The target was a tetratricopeptide repeat protein.

Target sequence: MEINENIQVERNLKAIEFEKAGEIEKAIALYEENSNEGFKGNHSYDRLATIYKNQNDIDNEIRILEKAILIYEEITLEDRLEGMPKLFRFKNRLEKALQTKALLAKQKKKKL

Starting binder: SEISDEDLQAVYDIFEEVVAAKKAGKKVDKAAVRAKLKKYLKKASKITKDIGEETLEILLNAR

The two are predicted to dock like this:
């Protein structure tokens, strides 16, 4: 049954409209619904990670990137051509986010 | 890794371009694509360079 996929695509389309209108929190809510449902695609995770990065919300950025990697590991097992470029991208974005988080944690723990 | 977000995006675009060409049955100039990838990965860590080059080879050899 592909009903959930149609709804998820419509959520992505509506969230794009909210982003264009500057209604970022409404866009986040729709993308997060797709994430919670395990959307088997790129857009929701890509946008959430970018939005959270722009908001300096490092913990939510990392959370979404980790979810995207789990989804794309499954996709890549079924179709390497479809999955590999996105998996590479999500993994590198996670690497950069983890480096940023470690730097921030190091700065807070200073004074030893 | 000191690769900029823009250079990393260019790397992703290379991979997607290769995927699109293979799905369309178009020929890929492997030497040109390898050189282009090396250019954009220049400032990446050794680990990221190795993984990126491995990813390209996987895509070039995929069905």
């Amino acid at each position: 049954m592909e009903i959930n996929e149609n709804i998820q695509v419509e959520r992505n389309l509506k969230a794009i409209e909210f982003e264009k209108a500057g209604e970022i929190e409404k866009a986040i809510a729709l993308y997060e619904e797709n994430s919670n449902e395990g959307f088997k695609g790129n857009h929701s995770y890509d946008r959430l990670a970018t939005i959270y990065k722009n908001q300096n919300d490092i913990d939510n950025e990392i959370r979404i990137l980790e979810k995207a990697i789990l989804i794309y590991e499954e996709i890549t097992l079924e179709d390497r051509l479809e999955g590999m470029p996105k998996l590479f991208r999500f993994k590198n974005r996670l690497e950069k986010a983890l480096q940023t988080k470690a730097l921030l944690a190091k700065q807070k723990k200073k004074k030893l | 890794s000191e690769i900029s977000d823009e250079d990393l995006q260019a790397v992703y675009d290379i991979f997607e371009e290769v995927v699109a060409a293979k799905k369309a049955g178009k020929k890929v100039d492997k030497a040109a694509v390898r050189a282009k990838l090396k250019k954009y990965l220049k400032k990446a860590s050794k680990i990221t360079k190795d993984i990126g080059e491995e990813t390209l080879e996987i895509l070039l050899n995929a069905r």

All structures and effects described here were computed, not measured by experiment.

## Step 1: Ala31Lys

The Ala31Lys swap was predicted to be roughly neutral for binding. Position 31 sat on the binder's second helix, where neither alanine nor lysine kept up any contact with the target, so the added charge probably had little to act on. A salt bridge from binder Asp5 to target Lys53 dropped out at no evident cost. The starting design remained the current lead.

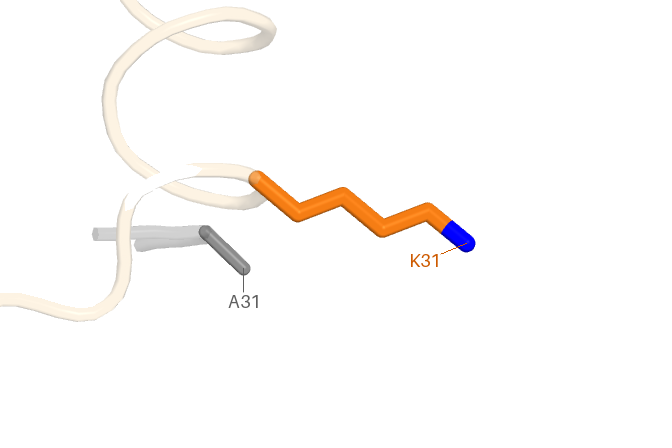
Ala31Lys, with the old side chain in gray and the new one in orange; target residues, blue in close-ups, are too distant to appear here. These views use one predicted model apiece and draw its polar contacts as dashes; a bond that most other predictions lack is treated as absent in the text.

## Step 2: Phe15Met

For Phe15Met, the computed call was much better. On the binder's first helix, Phe15 had rested against target Pro85 and Phe88, and methionine kept those partners. Elsewhere, binder Leu8 gained contact with target Arg89, while binder Thr48 lost its hydrogen bond to target Glu95. A flexible methionine may have fitted this hydrophobic patch better than a rigid ring, though the contacts alone did not explain so large a gain. This variant became the current lead.

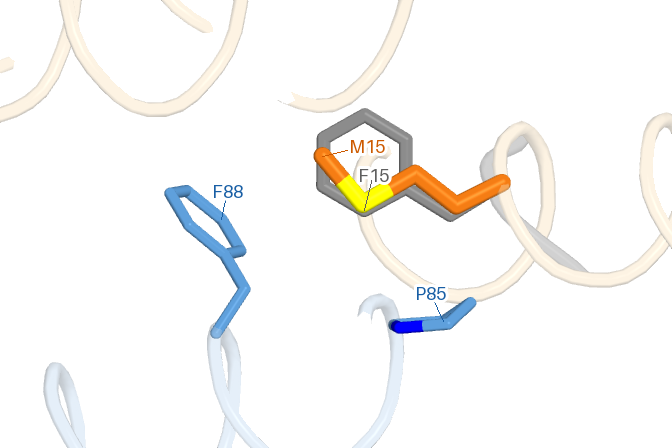
Phe15Met beside target Pro85 and Phe88.

## Step 3: Glu16Pro

The Glu16Pro variant was predicted to lose a great deal of affinity. Binder Glu16, on the first helix, had lain against target Pro85 and formed a salt bridge with target Lys86. With proline there, the binder could not be placed reliably on the target. Proline lacks both the charge and the backbone NH that a helix relies on, so it may have distorted the helix as well. The swap was dropped.

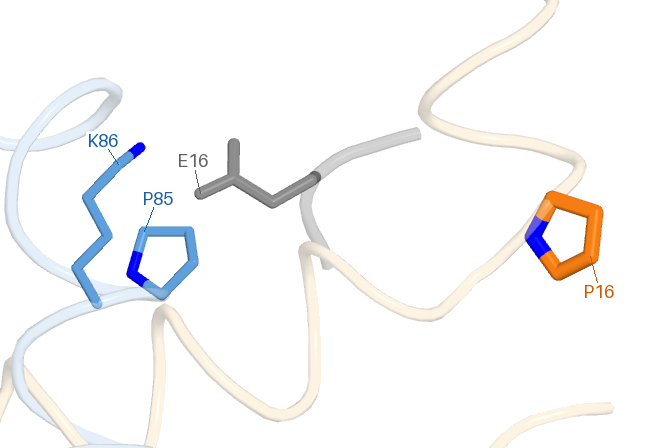
Glu16Pro laid onto the earlier design's pose, with target Pro85 and Lys86.

## Step 4: Ile58Thr

In this binder, Ile58Thr reduced predicted binding. Ile58, on the third helix, had touched target Met84. Threonine touched target Arg80 as well, and binder Ser45 and Thr48 gained hydrogen bonds to target Glu95. However, binder Ile3 lost its backbone hydrogen bond to target Lys96, and binder Asp5 and Leu8 parted from target Lys53 and Arg89, respectively. A small polar side chain was plausibly a poorer neighbor for methionine, and Ile58 stayed.

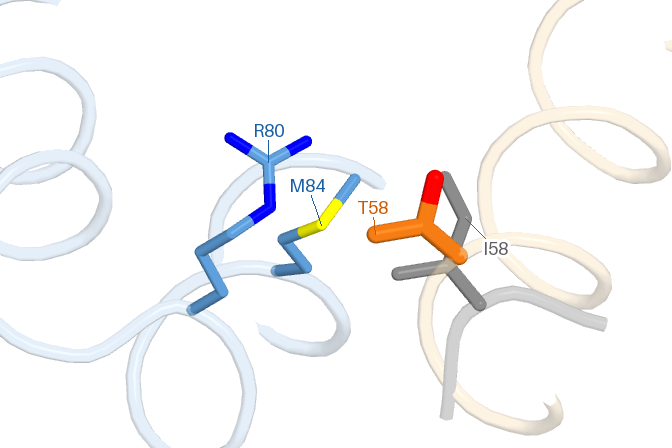
Ile58Thr with target Arg80 and Met84.

## Step 5: Ile14Leu

Ile14Leu gave a worse binder in the prediction. Neither residue at this first-helix position made lasting contact with the target, so any effect was presumably indirect, perhaps through the binder's own packing. Target Phe88 traded binder Leu8 for Tyr12, and binder Thr48 gained a hydrogen bond to target Glu95. The links from binder Ile3 to target Lys96 and from binder Asp5 to target Lys53 disappeared. The current lead kept Ile14.

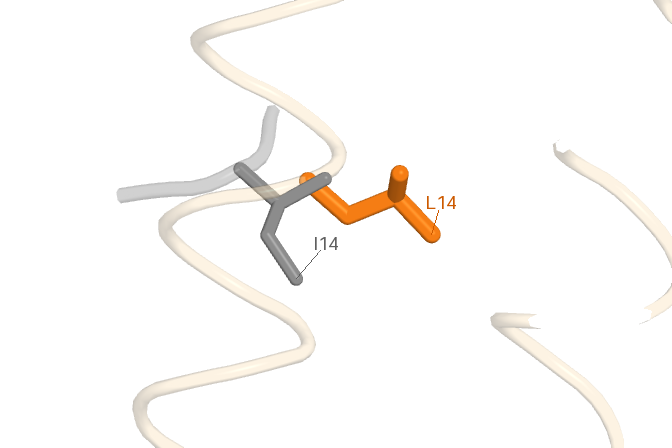
Ile14Leu, with no target residue near enough to draw.

## Step 6: Leu59Gly

The Leu59Gly swap was predicted to hurt binding badly. From the binder's third helix, Leu59 had nestled against target Leu81 and Pro85, whereas the glycine variant gave no trustworthy bound arrangement. Glycine removes the hydrophobic side chain and tends to loosen helices, and either effect could have been responsible. Leucine was retained.

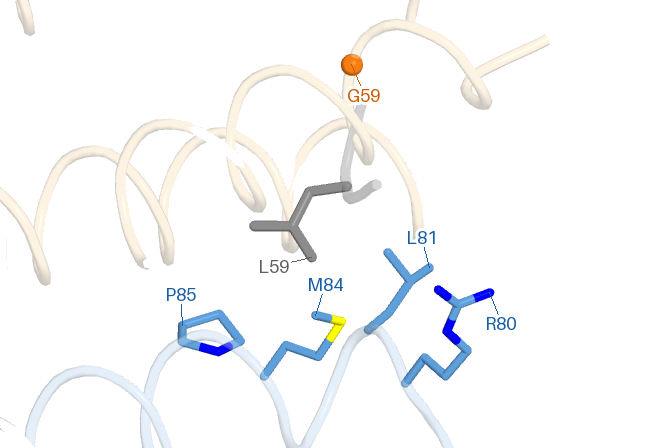
Leu59Gly overlaid on the earlier design's pose, with target Arg80, Leu81, Met84 and Pro85.

## Step 7: Ile51Arg

For Ile51Arg, the computed call was better. Ile51, on the binder's third helix, had leaned on target Phe88, while arginine instead formed a salt bridge with target Glu95. Binder Thr48 also lost touch with Phe88. The new charge pair apparently outweighed the lost packing, perhaps because binder Leu8, Val11 and Met15 still covered that ring. The current lead now carried Phe15Met + Ile51Arg.

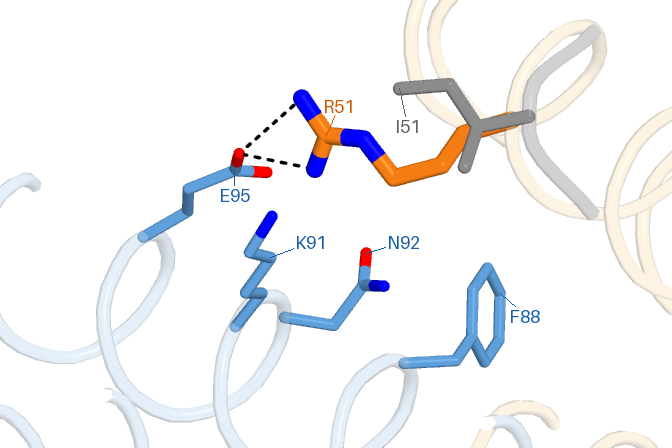
Ile51Arg among target Phe88, Lys91, Asn92 and Glu95.

## Step 8: Asp5Glu

The Asp5Glu variant lost predicted affinity. Near the start of the binder's first helix, Asp5 had formed salt bridges with target Lys53 and Lys96. Glutamate held only Lys96, and binder Leu8 slipped off target Phe88. Since the charge was unchanged, the extra methylene probably positioned the carboxylate less well between the lysines. Asp5 stayed.

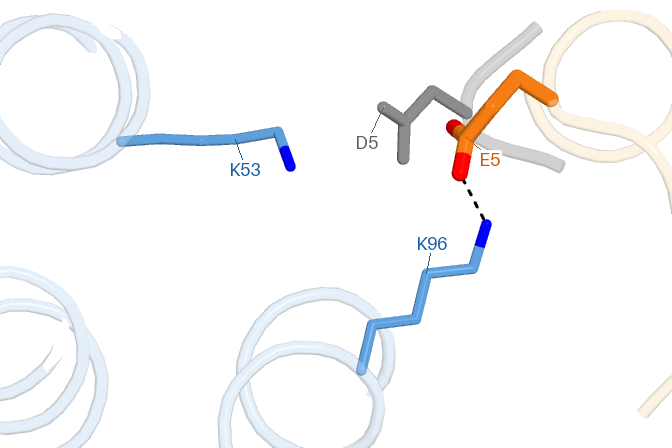
Asp5Glu with target Lys53 and Lys96.

## Step 9: Glu16Leu

In this binder, Glu16Leu reduced modelled binding. Leucine preserved the first helix's contact with target Pro85 at this position but could not replace the salt bridge to target Lys86. Along the same helix, binder Tyr12, Val19 and Lys23 lost their respective contacts with target Lys86, Pro85 and Glu82. Hydrophobic contact alone seemed insufficient here, and the swap was discarded.

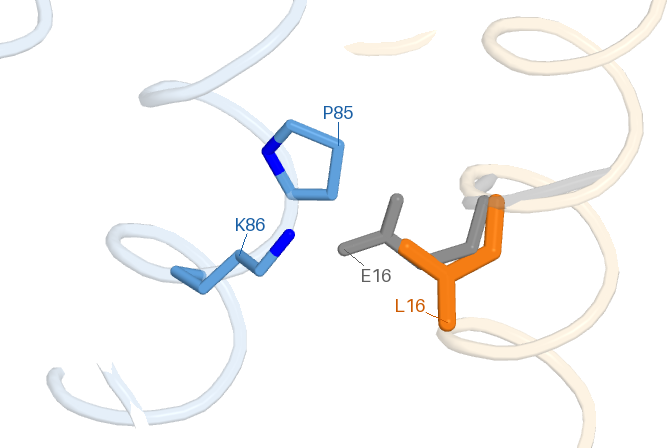
Glu16Leu next to target Pro85 and Lys86.

## Step 10: Leu8Phe

Leu8Phe made for a worse binder, as computed. Like leucine, the ring at this first-helix position sat against target Phe88, Arg89 and Asn92. But binder Gln9 lost its hydrogen bond to target Arg89, binder Asp5 lost target Lys53, and binder Arg51 came up against the like charge of target Lys91. The extra bulk may have nudged the binder away from its favorable polar pairings. The current lead kept Leu8.

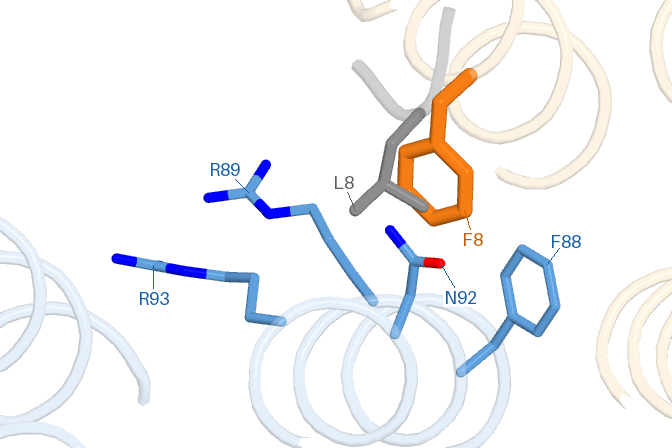
Leu8Phe among target Phe88, Arg89, Asn92 and Arg93.

## Step 11: Asp5Asn

The Asp5Asn swap was predicted to hurt binding. Asparagine is about the size of aspartate but neutral, and the salt bridges to target Lys53 and Lys96 gave way to a hydrogen bond with Lys96. Binder Ile3 lost its backbone bond to that lysine, and binder Leu8 left target Phe88 and Arg89, although binder Tyr12 reached Phe88. Together with the glutamate result, this suggested that both charge and length mattered, and Asp5 was kept.

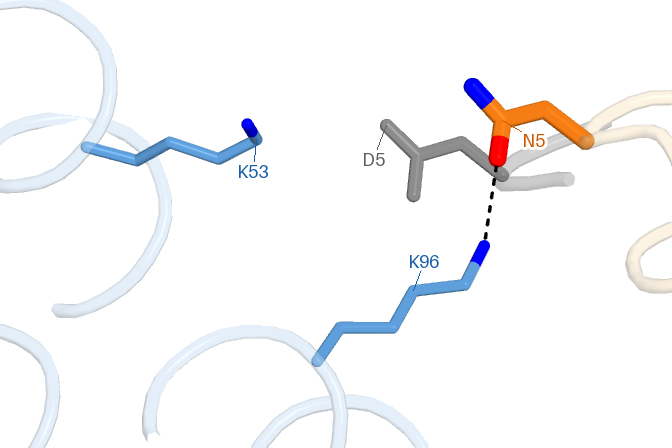
Asp5Asn beside target Lys53 and Lys96.

## Step 12: Glu16Ile

For Glu16Ile, the prediction came out worse. Isoleucine still met target Pro85, but the salt bridge to target Lys86 was gone. No other contacts changed, which pointed to that bridge more directly than the leucine swap had, though isoleucine's branched shape might also have contributed. The current lead was unchanged.

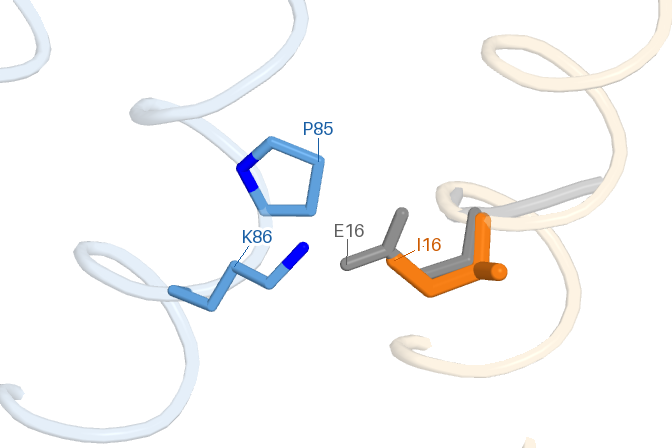
Glu16Ile with target Pro85 and Lys86.

## Step 13: Lys23Met

The Lys23Met variant was predicted to keep about the same affinity. Binder Lys23, far along the first helix, had formed a salt bridge with target Glu82, and methionine found no lasting partner. Charge pairs exposed to water often contribute little, which may have been the case at this end of the interface. With no clear gain, the swap was not carried forward.

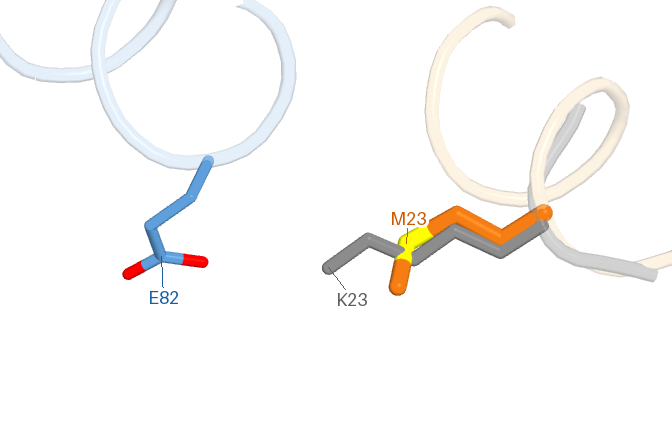
Lys23Met and target Glu82.

## Step 14: Gln9Tyr

In this binder, Gln9Tyr sharply reduced predicted binding. Gln9 had hydrogen-bonded to target Arg89 from the first helix, whereas tyrosine made no persistent contact. Binder Ile3, Asp5 and Leu8 also lost their respective links to target Lys96, Lys53 and Phe88. New contacts from binder Tyr12 to target Phe88, and from binder Arg51 to target Lys91 and Asn92, did not compensate. The ring probably could not reproduce the amide's bonding geometry and may have shifted how the helix sat. Gln9 stayed.

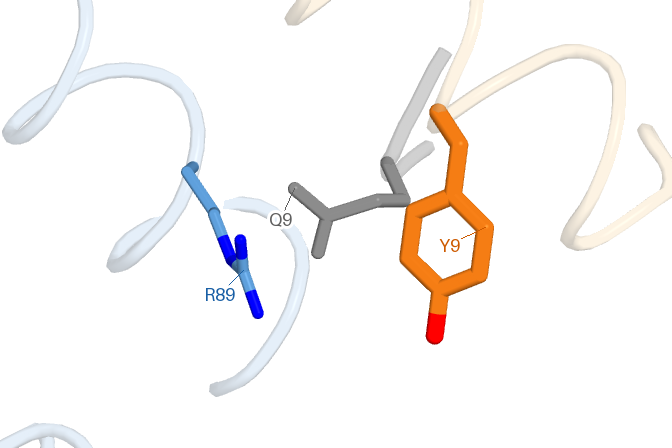
Gln9Tyr with target Arg89.

## Step 15: Val11Phe

Val11Phe yielded a weaker binder in the prediction. Both side chains touched target Phe88 from the binder's first helix, and nothing changed elsewhere, so the contacts did not explain the loss. The larger ring may simply have been an awkward fit. Valine was retained.

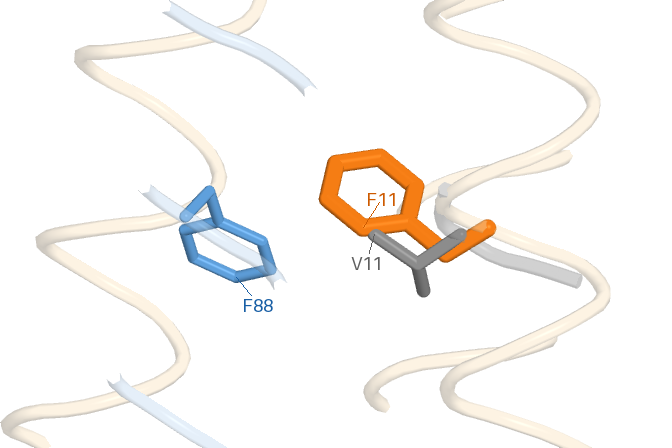
Val11Phe beside target Phe88.

## Step 16: Glu16Asp

The Glu16Asp swap was predicted to hurt binding severely. Aspartate kept the charge but made no salt bridge to target Lys86 and only grazed target Pro85. The rest of the interface rearranged as it had with Gln9Tyr, including the losses at binder Ile3, Asp5 and Leu8. The shorter chain apparently lacked the reach for either of glutamate's roles, which would explain why it fared worse than leucine or isoleucine, both of which still covered Pro85. The swap was dropped.

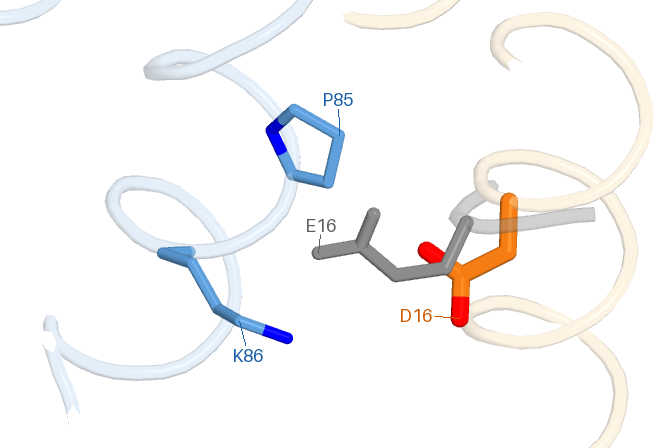
Glu16Asp with target Pro85 and Lys86.

## The resulting design and what the target favored

The best design overall was Phe15Met + Ile51Arg, predicted to bind far better than the starting binder, with a confidently modelled interface.

Final binder: SEISDEDLQAVYDIMEEVVAAKKAGKKVDKAAVRAKLKKYLKKASKITKDRGEETLEILLNAR

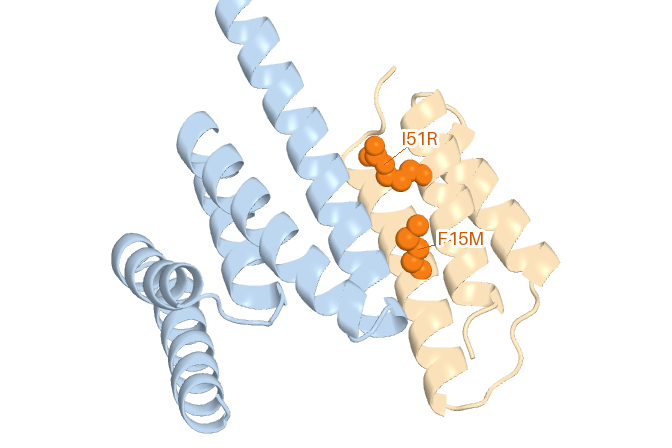
The whole final complex, with the target in pale blue, the binder in pale orange and the side chains from Phe15Met + Ile51Arg as orange spheres.

The predictions favored a binder whose first and third helices covered the target's hydrophobic patch of Leu81, Met84, Pro85 and Phe88. On the binder, Leu8, Val11 and Met15 each did better than phenylalanine at the same position, while Ile58 and Leu59 did better than smaller replacements. Binder Tyr12, Val19, Thr55 and Ala62 also lined this surface but were never varied.

Around that patch, the predictions favored polar side chains with the right charge and reach. These were a short aspartate at binder position 5 for target Lys53 and Lys96, glutamine at 9 for target Arg89, the longer glutamate at 16 for target Pro85 and Lys86, and arginine at 51 for target Glu95. Binder positions 23 and 31 tolerated the swaps tried, but position 14 preferred isoleucine to leucine despite having no lasting target contact.

The changes most worth avoiding, by these predictions, were proline or aspartate at binder position 16, glycine at 59 and tyrosine at 9. Keeping the charge was no guarantee, since exchanging aspartate and glutamate lowered predicted binding in both directions.